# Editing a nanobody against a bacterial thermonuclease family protein

The target is a bacterial thermonuclease family protein: MNVPVLSYLLVLGLLGACSSGASQSGEGSVIEGTAVVVDGDGVEIDGRKIRLFGIDAPETGQYCERDDGVRWRCGQYSTVELDRLAGGRRLSCEVKDVDPYDRPVAVCRAGDRDIAAEQVRGGWAVAYRRYSERYIELEDEARRARRGVWQGSFEKPWDWRRRMREN

The starting nanobody, numbered sequentially rather than by an antibody scheme: EVQLVESGGGLVQPGGSLRLSCAASDYTFSRLFMGWYRQAPGKGREFVAAIDPFGNTDYADSVKGRFTISRDNSKNTVYLQMNSLRAEDTAVYYCAADYPSDRLKRYWGQGTQVTVSS

The two are predicted to dock like this:
Amino acid sequence: MNVPVLSYLLVLGLLGACSSGASQSGEGSVIEGTAVVVDGDGVEIDGRKIRLFGIDAPETGQYCERDDGVRWRCGQYSTVELDRLAGGRRLSCEVKDVDPYDRPVAVCRAGDRDIAAEQVRGGWAVAYRRYSERYIELEDEARRARRGVWQGSFEKPWDWRRRMREN
Amino acid sequence: EVQLVESGGGLVQPGGSLRLSCAASDYTFSRLFMGWYRQAPGKGREFVAAIDPFGNTDYADSVKGRFTISRDNSKNTVYLQMNSLRAEDTAVYYCAADYPSDRLKRYWGQGTQVTVSS
């Protein structure tokens, strides 16, 4: 009597496609996946927009001034620089807060590298001191080295946004 | 190392036009922040126009509406179209380039003379 041995232990073949990646926007949760850069302080993972914790980048339409007063589109540069750090890379984002628009506010890492820290160190975002001291020393470093936006003068992104609303 | 060579300067009557060109030797040209500056006799060098890698432009107030900066990345060349020229536009015009994301050095061309005279 031949019993065809289709008794497979291969029932595990597709389980990996459904495990993990359960995203949760609450404090203390971790969001992982391949990043799409949105702007100088935001990424998107699996269609979910994530704001980088503790920093504020020039807005995409924002201009800065060089040391000779020449204007430059520093917000676009900030976006391109974040894309170099994070675009198309797998990130691990530890949620620290949720903003009023239900976006997770997270510390995101590409490997061991905190990408918000690198944005501030490069002068492509400012430390958002009201919410965290995490990046203040890196901002001081960038300012002393005149990196990125610190090569000349600029409005802080929160002041620029306020002015744009009033005009 | 970026080398910049300007051309297209010359003598022109008031109200006339000139087109300046600046050829760059660096095949990373598409990433350069490019600009034109000018220096009249007895004066400091002043900003005229700039164009970034994204195509955004900026102009000095004195040339707005008369001058147009553009770039052709396939030819590694930036242009300054100068229309409605005035006597006060007389200067040596310099091409400049750098990388704002890496401000190690700004590169300058040798300059080209523009003279607006009857």

All structures and binding outcomes here are computed predictions, not measurements.

1. The first variant carries Pro100→Val in the binder's CDR3. The proline rests against target Arg66, Trp72 and Tyr77, and its backbone hydrogen-bonds to target Gln151. Predicted affinity improves over the starting design, so this variant becomes the reference, the design on which further edits are made and judged. Valine keeps only the Trp72 and Tyr77 contacts. Its branched, nonpolar side chain may suit those rings, but the contacts alone do not explain the gain.

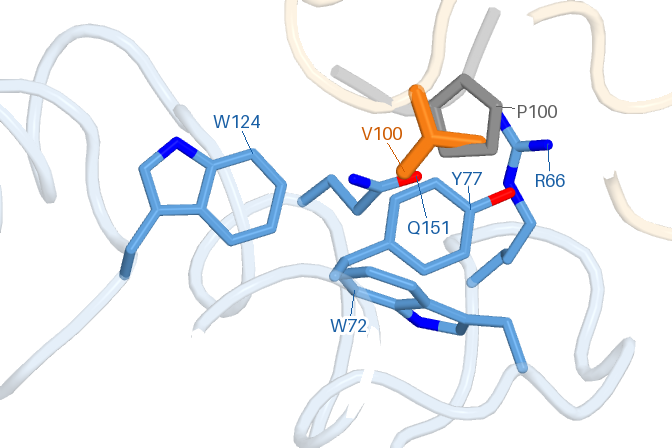
Pro100→Val, with the old side chain in gray, the new in orange, and target Arg66, Trp72, Tyr77, Trp124 and Gln151 in blue. Only one of the repeated predictions is pictured each time, with dashes for its possible hydrogen bonds; a bond that most other predictions lack is treated as absent in the text.

2. Asn56→Asp changes a CDR2 residue that lies against target Arg73 and hydrogen-bonds to both it and Gln76. With aspartate installed, the nanobody is predicted to be an inferior binder, and Asn56 stays. The aspartate forms a salt bridge with Arg73 and a hydrogen bond to target Tyr63, but loses the bond to Gln76. A neutral amide, which can both donate and accept hydrogen bonds, may fit here better than a complementary charge.

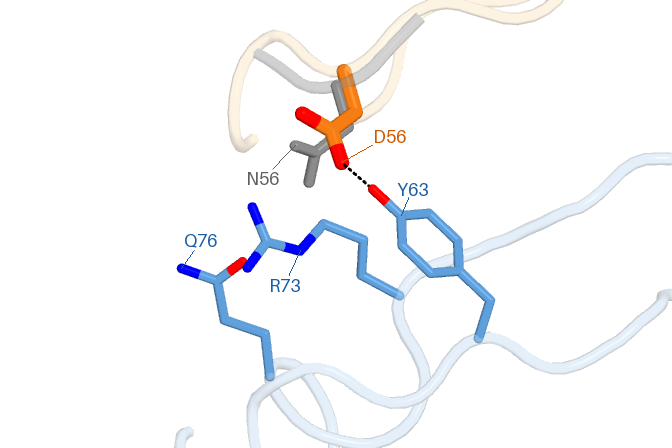
Asn56→Asp beside target Tyr63, Arg73 and Gln76.

3. Asp98→Glu lengthens a CDR3 side chain that forms a salt bridge with Arg66, on a target strand. Think of this edit as a large downgrade to predicted binding; the reference stands. The variant cannot be placed on the target with confidence, so its contacts are unknown. Since the charge is unchanged, the salt bridge probably depends on aspartate's shorter reach.

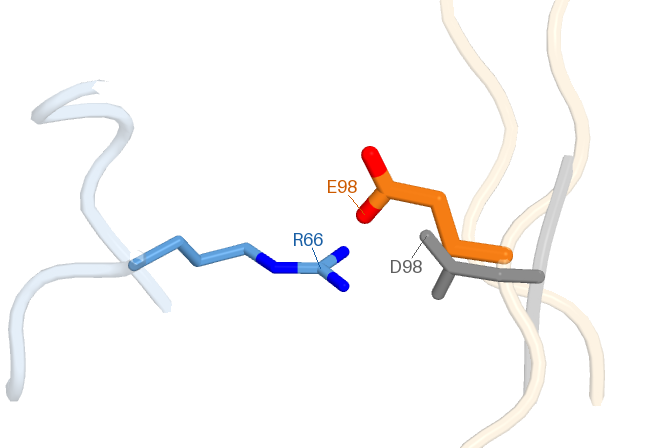
Asp98→Glu near target Arg66, with the variant laid onto the reference pose.

4. Pro53→Gln replaces a CDR2 proline that sits against Tyr77, on a target helix. This variant's predicted affinity is higher, and it becomes the reference, carrying Gln53 and Val100. Glutamine still meets Tyr77, while binder Ser101 loses its contact with target Trp124. No new partner for residue 53 accounts for the gain; releasing proline's backbone constraint may let CDR2 settle more comfortably.

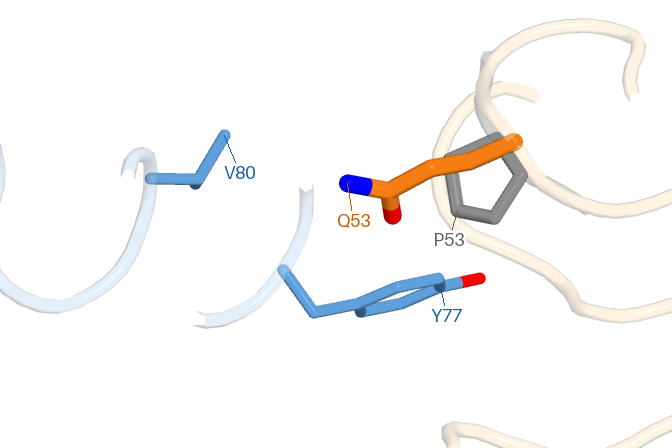
Pro53→Gln beside target Tyr77 and Val80.

5. Asp98→Gly removes the CDR3 side chain that pairs with target Arg66. When this edit is applied, binding is expected to weaken greatly, so Asp98 is kept. No reliable bound arrangement emerges. Glycine cannot make the salt bridge and may also loosen the loop. Together with the glutamate result, this suggests that the position needs both a negative charge and a particular length.

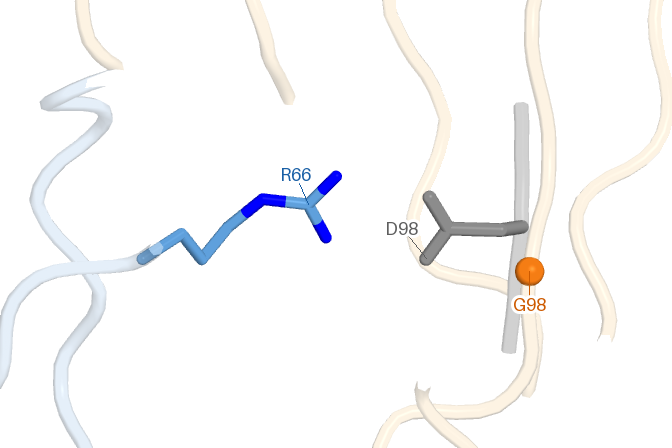
Asp98→Gly beside target Arg66.

6. Phe33→Lys alters CDR1, where the phenyl ring lies against Arg66, Val70 and Trp72 on the target's strands. Modelled affinity is sharply diminished versus the reference, and the edit is dropped. Where this variant would sit is uncertain. Lysine plausibly costs twice, removing a ring from a largely nonpolar patch and bringing positive charge close to Arg66.

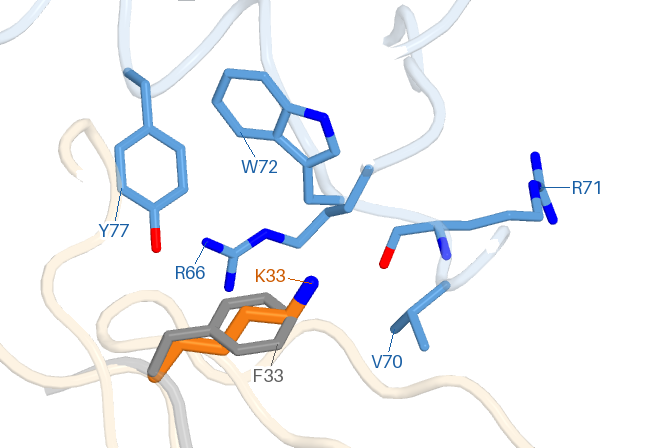
Phe33→Lys overlaid on the reference pose, among target Arg66, Val70, Arg71, Trp72 and Tyr77.

7. This variant combines Asp52→Asn in CDR2 with Asp98→Glu in CDR3. Binder Asp52 contacts target Tyr77, and Asp98 pairs with target Arg66. With both installed, the nanobody is predicted to be a far inferior binder, and neither is kept. The modelled complex is too uncertain to read. Asp98→Glu was already very damaging alone, so the result says little about asparagine at position 52.

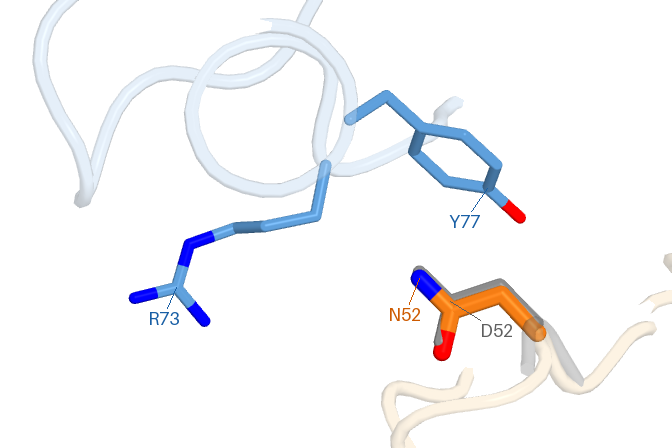
Asp52→Asn near target Arg73 and Tyr77, with the variant superimposed on the reference pose.

8. Asp58→Ala in CDR2 comes with Val100→Trp in CDR3. The aspartate touches target Arg71 and hydrogen-bonds to its backbone, while the valine meets target Trp72 and Tyr77. Think of the pair as a large downgrade to expected binding, leaving the reference unchanged. No dependable pose is found. Alanine's side chain cannot make the hydrogen bond, and tryptophan may crowd the target's rings, but the two effects cannot be separated.

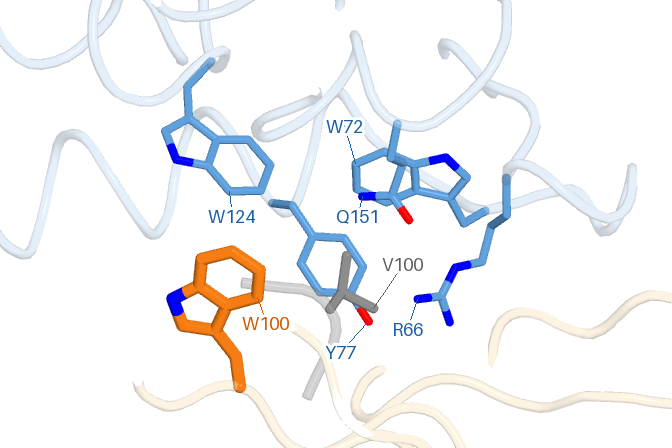
Val100→Trp laid onto the reference pose, among target Arg66, Trp72, Tyr77, Trp124 and Gln151.

9. Val100→Thr swaps a methyl group for a hydroxyl where CDR3 meets target Trp72 and Tyr77. The variant's computed affinity is lower than the reference's, so valine stays. Threonine keeps both contacts, hydrogen-bonds to Tyr77 and regains the backbone bond to target Gln151. Extra hydrogen bonds need not help: the cost of taking a hydroxyl out of water and placing it among aromatic rings may outweigh them.

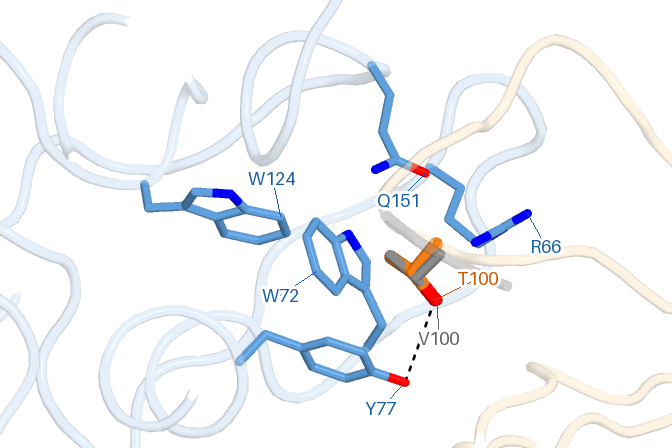
Val100→Thr among target Arg66, Trp72, Tyr77, Trp124 and Gln151.

10. Asp58→Phe puts an aromatic ring in place of the CDR2 carboxylate that bonds to the backbone of target Arg71. When it is applied, the modelled hold on the target weakens greatly, and the reference stands. The variant finds no convincing placement. Phenylalanine, like alanine before it, has no side-chain acceptor for a backbone amide, which points to that hydrogen bond as important, though bulk may add to the loss.

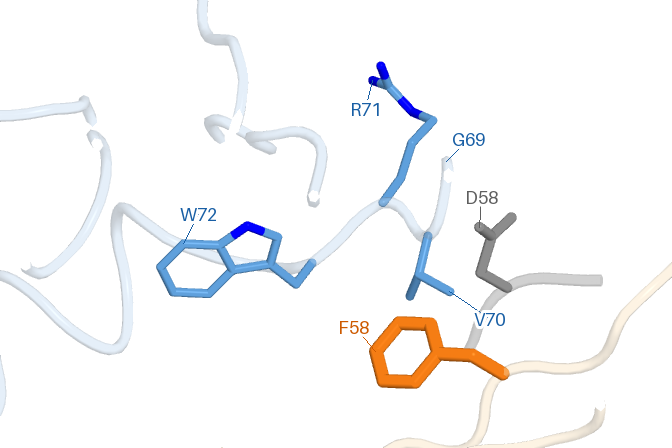
Asp58→Phe beside target Gly69, Val70, Arg71 and Trp72.

11. Phe54→Gln in CDR2 is paired with Leu104→Met in CDR3. The phenylalanine covers Gln76, Tyr77 and Val80 on the target helix, whereas the leucine only grazes target Asp67. Predicted affinity is greatly diminished, and both edits are discarded. No trustworthy contacts can be assigned. Losing the ring from the helix is a plausible cause, but this variant does not isolate it.

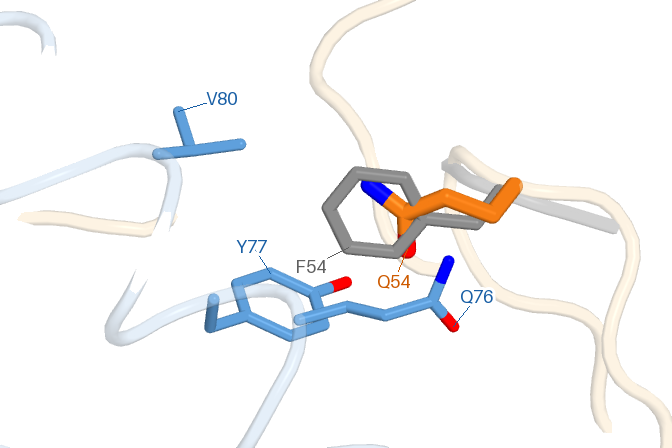
Phe54→Gln overlaid on the reference pose, beside target Gln76, Tyr77 and Val80.

12. Asp52→Glu and Phe54→Met both change CDR2. Each original residue contacts target Tyr77, and the phenylalanine also reaches Gln76 and Val80. With these installed, the nanobody is expected to prove a much poorer binder, so the reference remains. Its position on the target is unresolved. A longer acid could crowd Tyr77, and flexible methionine could cover the helix less well than a flat ring; either or both may be responsible.

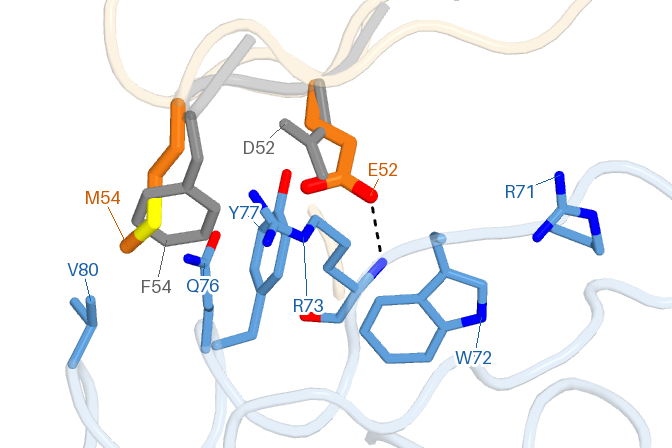
Asp52→Glu and Phe54→Met near target Arg71, Trp72, Arg73, Gln76, Tyr77 and Val80.

13. Phe33→Trp enlarges the CDR1 ring that rests on target Arg66, Val70 and Trp72. Think of it as a roughly neutral edit for predicted binding; the reference keeps Phe33. Tryptophan makes only glancing contact with target Arg66, Val70 and Tyr77, while binder Ser101 regains target Trp124. These changes may offset each other. Set beside lysine, the result suggests that this site accepts an uncharged aromatic but does not reward extra size.

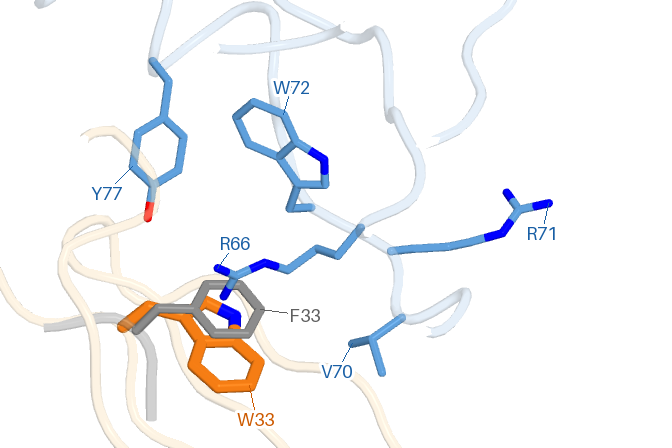
Phe33→Trp among target Arg66, Val70, Arg71, Trp72 and Tyr77.

14. Val100→Pro and Leu104→Val together alter CDR3. Binder Val100 contacts target Trp72 and Tyr77, and Leu104 lightly brushes target Asp67. This variant's predicted affinity is higher, making it the reference, with Gln53, Pro100 and Val104. Proline keeps both aromatic contacts and recovers target Arg66 and the backbone bond to Gln151. Binder Ser101 again meets target Trp124, while Val104 has no consistent partner. Valine beat proline at position 100 in the first variant, so the preference may depend on the surrounding loops, or Val104 may help indirectly. Neither edit can take the credit alone.

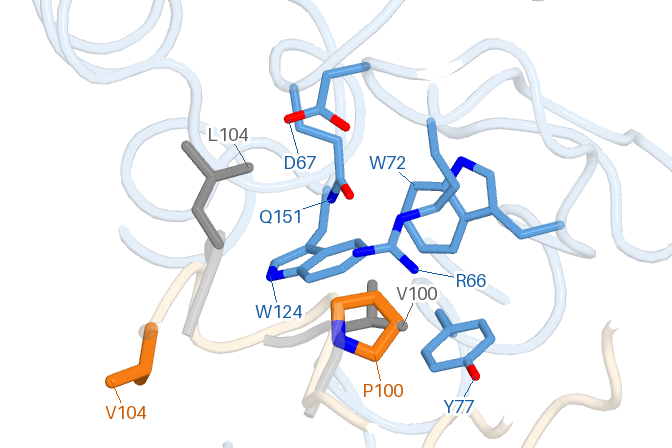
Val100→Pro and Leu104→Val with target Arg66, Asp67, Trp72, Tyr77, Trp124 and Gln151.

15. Gln53→Pro returns the starting residue to the CDR2 position that touches target Tyr77. When it is applied, binding is predicted to weaken greatly, and Gln53 stays. Proline also touches Tyr77, so the contacts do not explain the difference. Glutamine has now outperformed proline with two different CDR3 sequences, consistent with proline restricting CDR2 unfavorably.

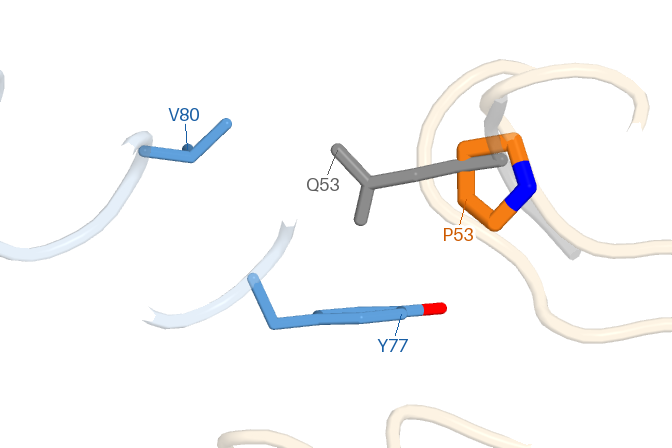
Gln53→Pro beside target Tyr77 and Val80.

16. Pro100→Leu replaces the CDR3 residue that nestles against target Arg66, Trp72 and Tyr77 and bonds through its backbone to Gln151. Computed affinity is diminished versus the reference, which keeps proline. Leucine preserves all those contacts, but binder Phe33 parts from target Trp72, and binder Asn56 loses its hydrogen bond to target Arg73. The larger side chain may shift the nanobody enough to disturb its other loops.

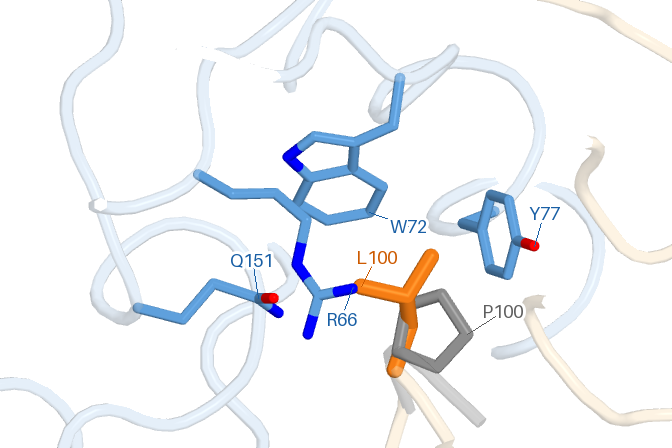
Pro100→Leu among target Arg66, Trp72, Tyr77 and Gln151.

17. Phe54→Met, now on its own, changes the CDR2 residue spanning target Gln76, Tyr77 and Val80. With methionine installed, the nanobody is predicted to be a far inferior binder, and Phe54 is retained. No well-defined complex results. Methionine is nonpolar too, so hydrophobicity alone seems insufficient; this helix face probably favors a broad, rigid ring.

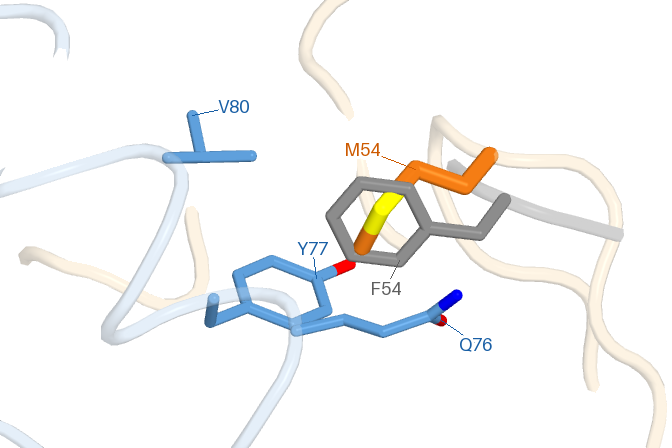
Phe54→Met beside target Gln76, Tyr77 and Val80.

The best design overall is variant 14, which differs from the start by Pro53→Gln and Leu104→Val. It is predicted to bind far better than the starting nanobody, and its interface is modelled with confidence.

Its sequence is: EVQLVESGGGLVQPGGSLRLSCAASDYTFSRLFMGWYRQAPGKGREFVAAIDQFGNTDYADSVKGRFTISRDNSKNTVYLQMNSLRAEDTAVYYCAADYPSDRVKRYWGQGTQVTVSS

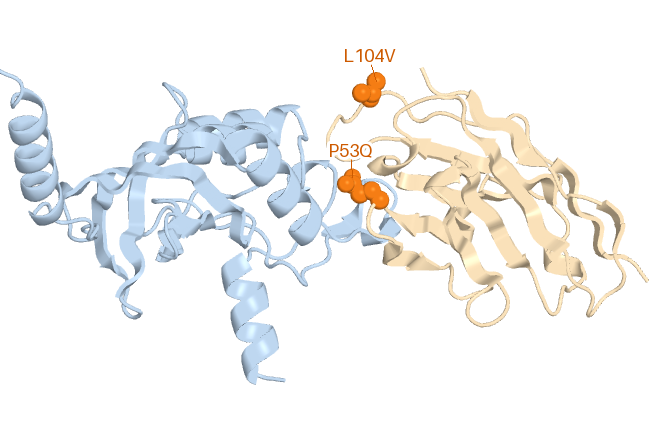
The whole final complex, with the target in pale blue, the binder in pale orange and the side chains that differ from the start as orange spheres.

Against this target, the predictions favor a binder that covers the nonpolar surface formed by target Val70, Trp72, Tyr77 and Val80. That calls for phenylalanine at binder position 54, an aromatic ring at 33, and a compact nonpolar residue at 100, either proline or valine depending on the accompanying edits. At binder position 53, glutamine is preferred to proline. Val104 belongs to the best combination, though its own contribution is unresolved.

Around that surface, the predictions favor short, precisely placed polar side chains: binder Asp98 for target Arg66, Asp58 for the backbone of target Arg71, and Asn56 for target Arg73 and Gln76. Binder Asp52 changes only alongside other edits, so its requirements remain uncertain. Further contacts in the final model go untested, including binder Tyr37 and Arg106 with target Asp68, binder Phe47 with target Val70, and binder Arg103 with target Asp67.

On the binder, the predictions argue against lysine at 33, losing the ring at 54, aspartate at 56, replacing the aspartates at 58 or 98, and a polar or bulky residue at 100. Even a swap that preserves charge or adds a hydrogen bond can lower predicted affinity here, so each side chain is best judged by its shape and reach as well as its chemistry.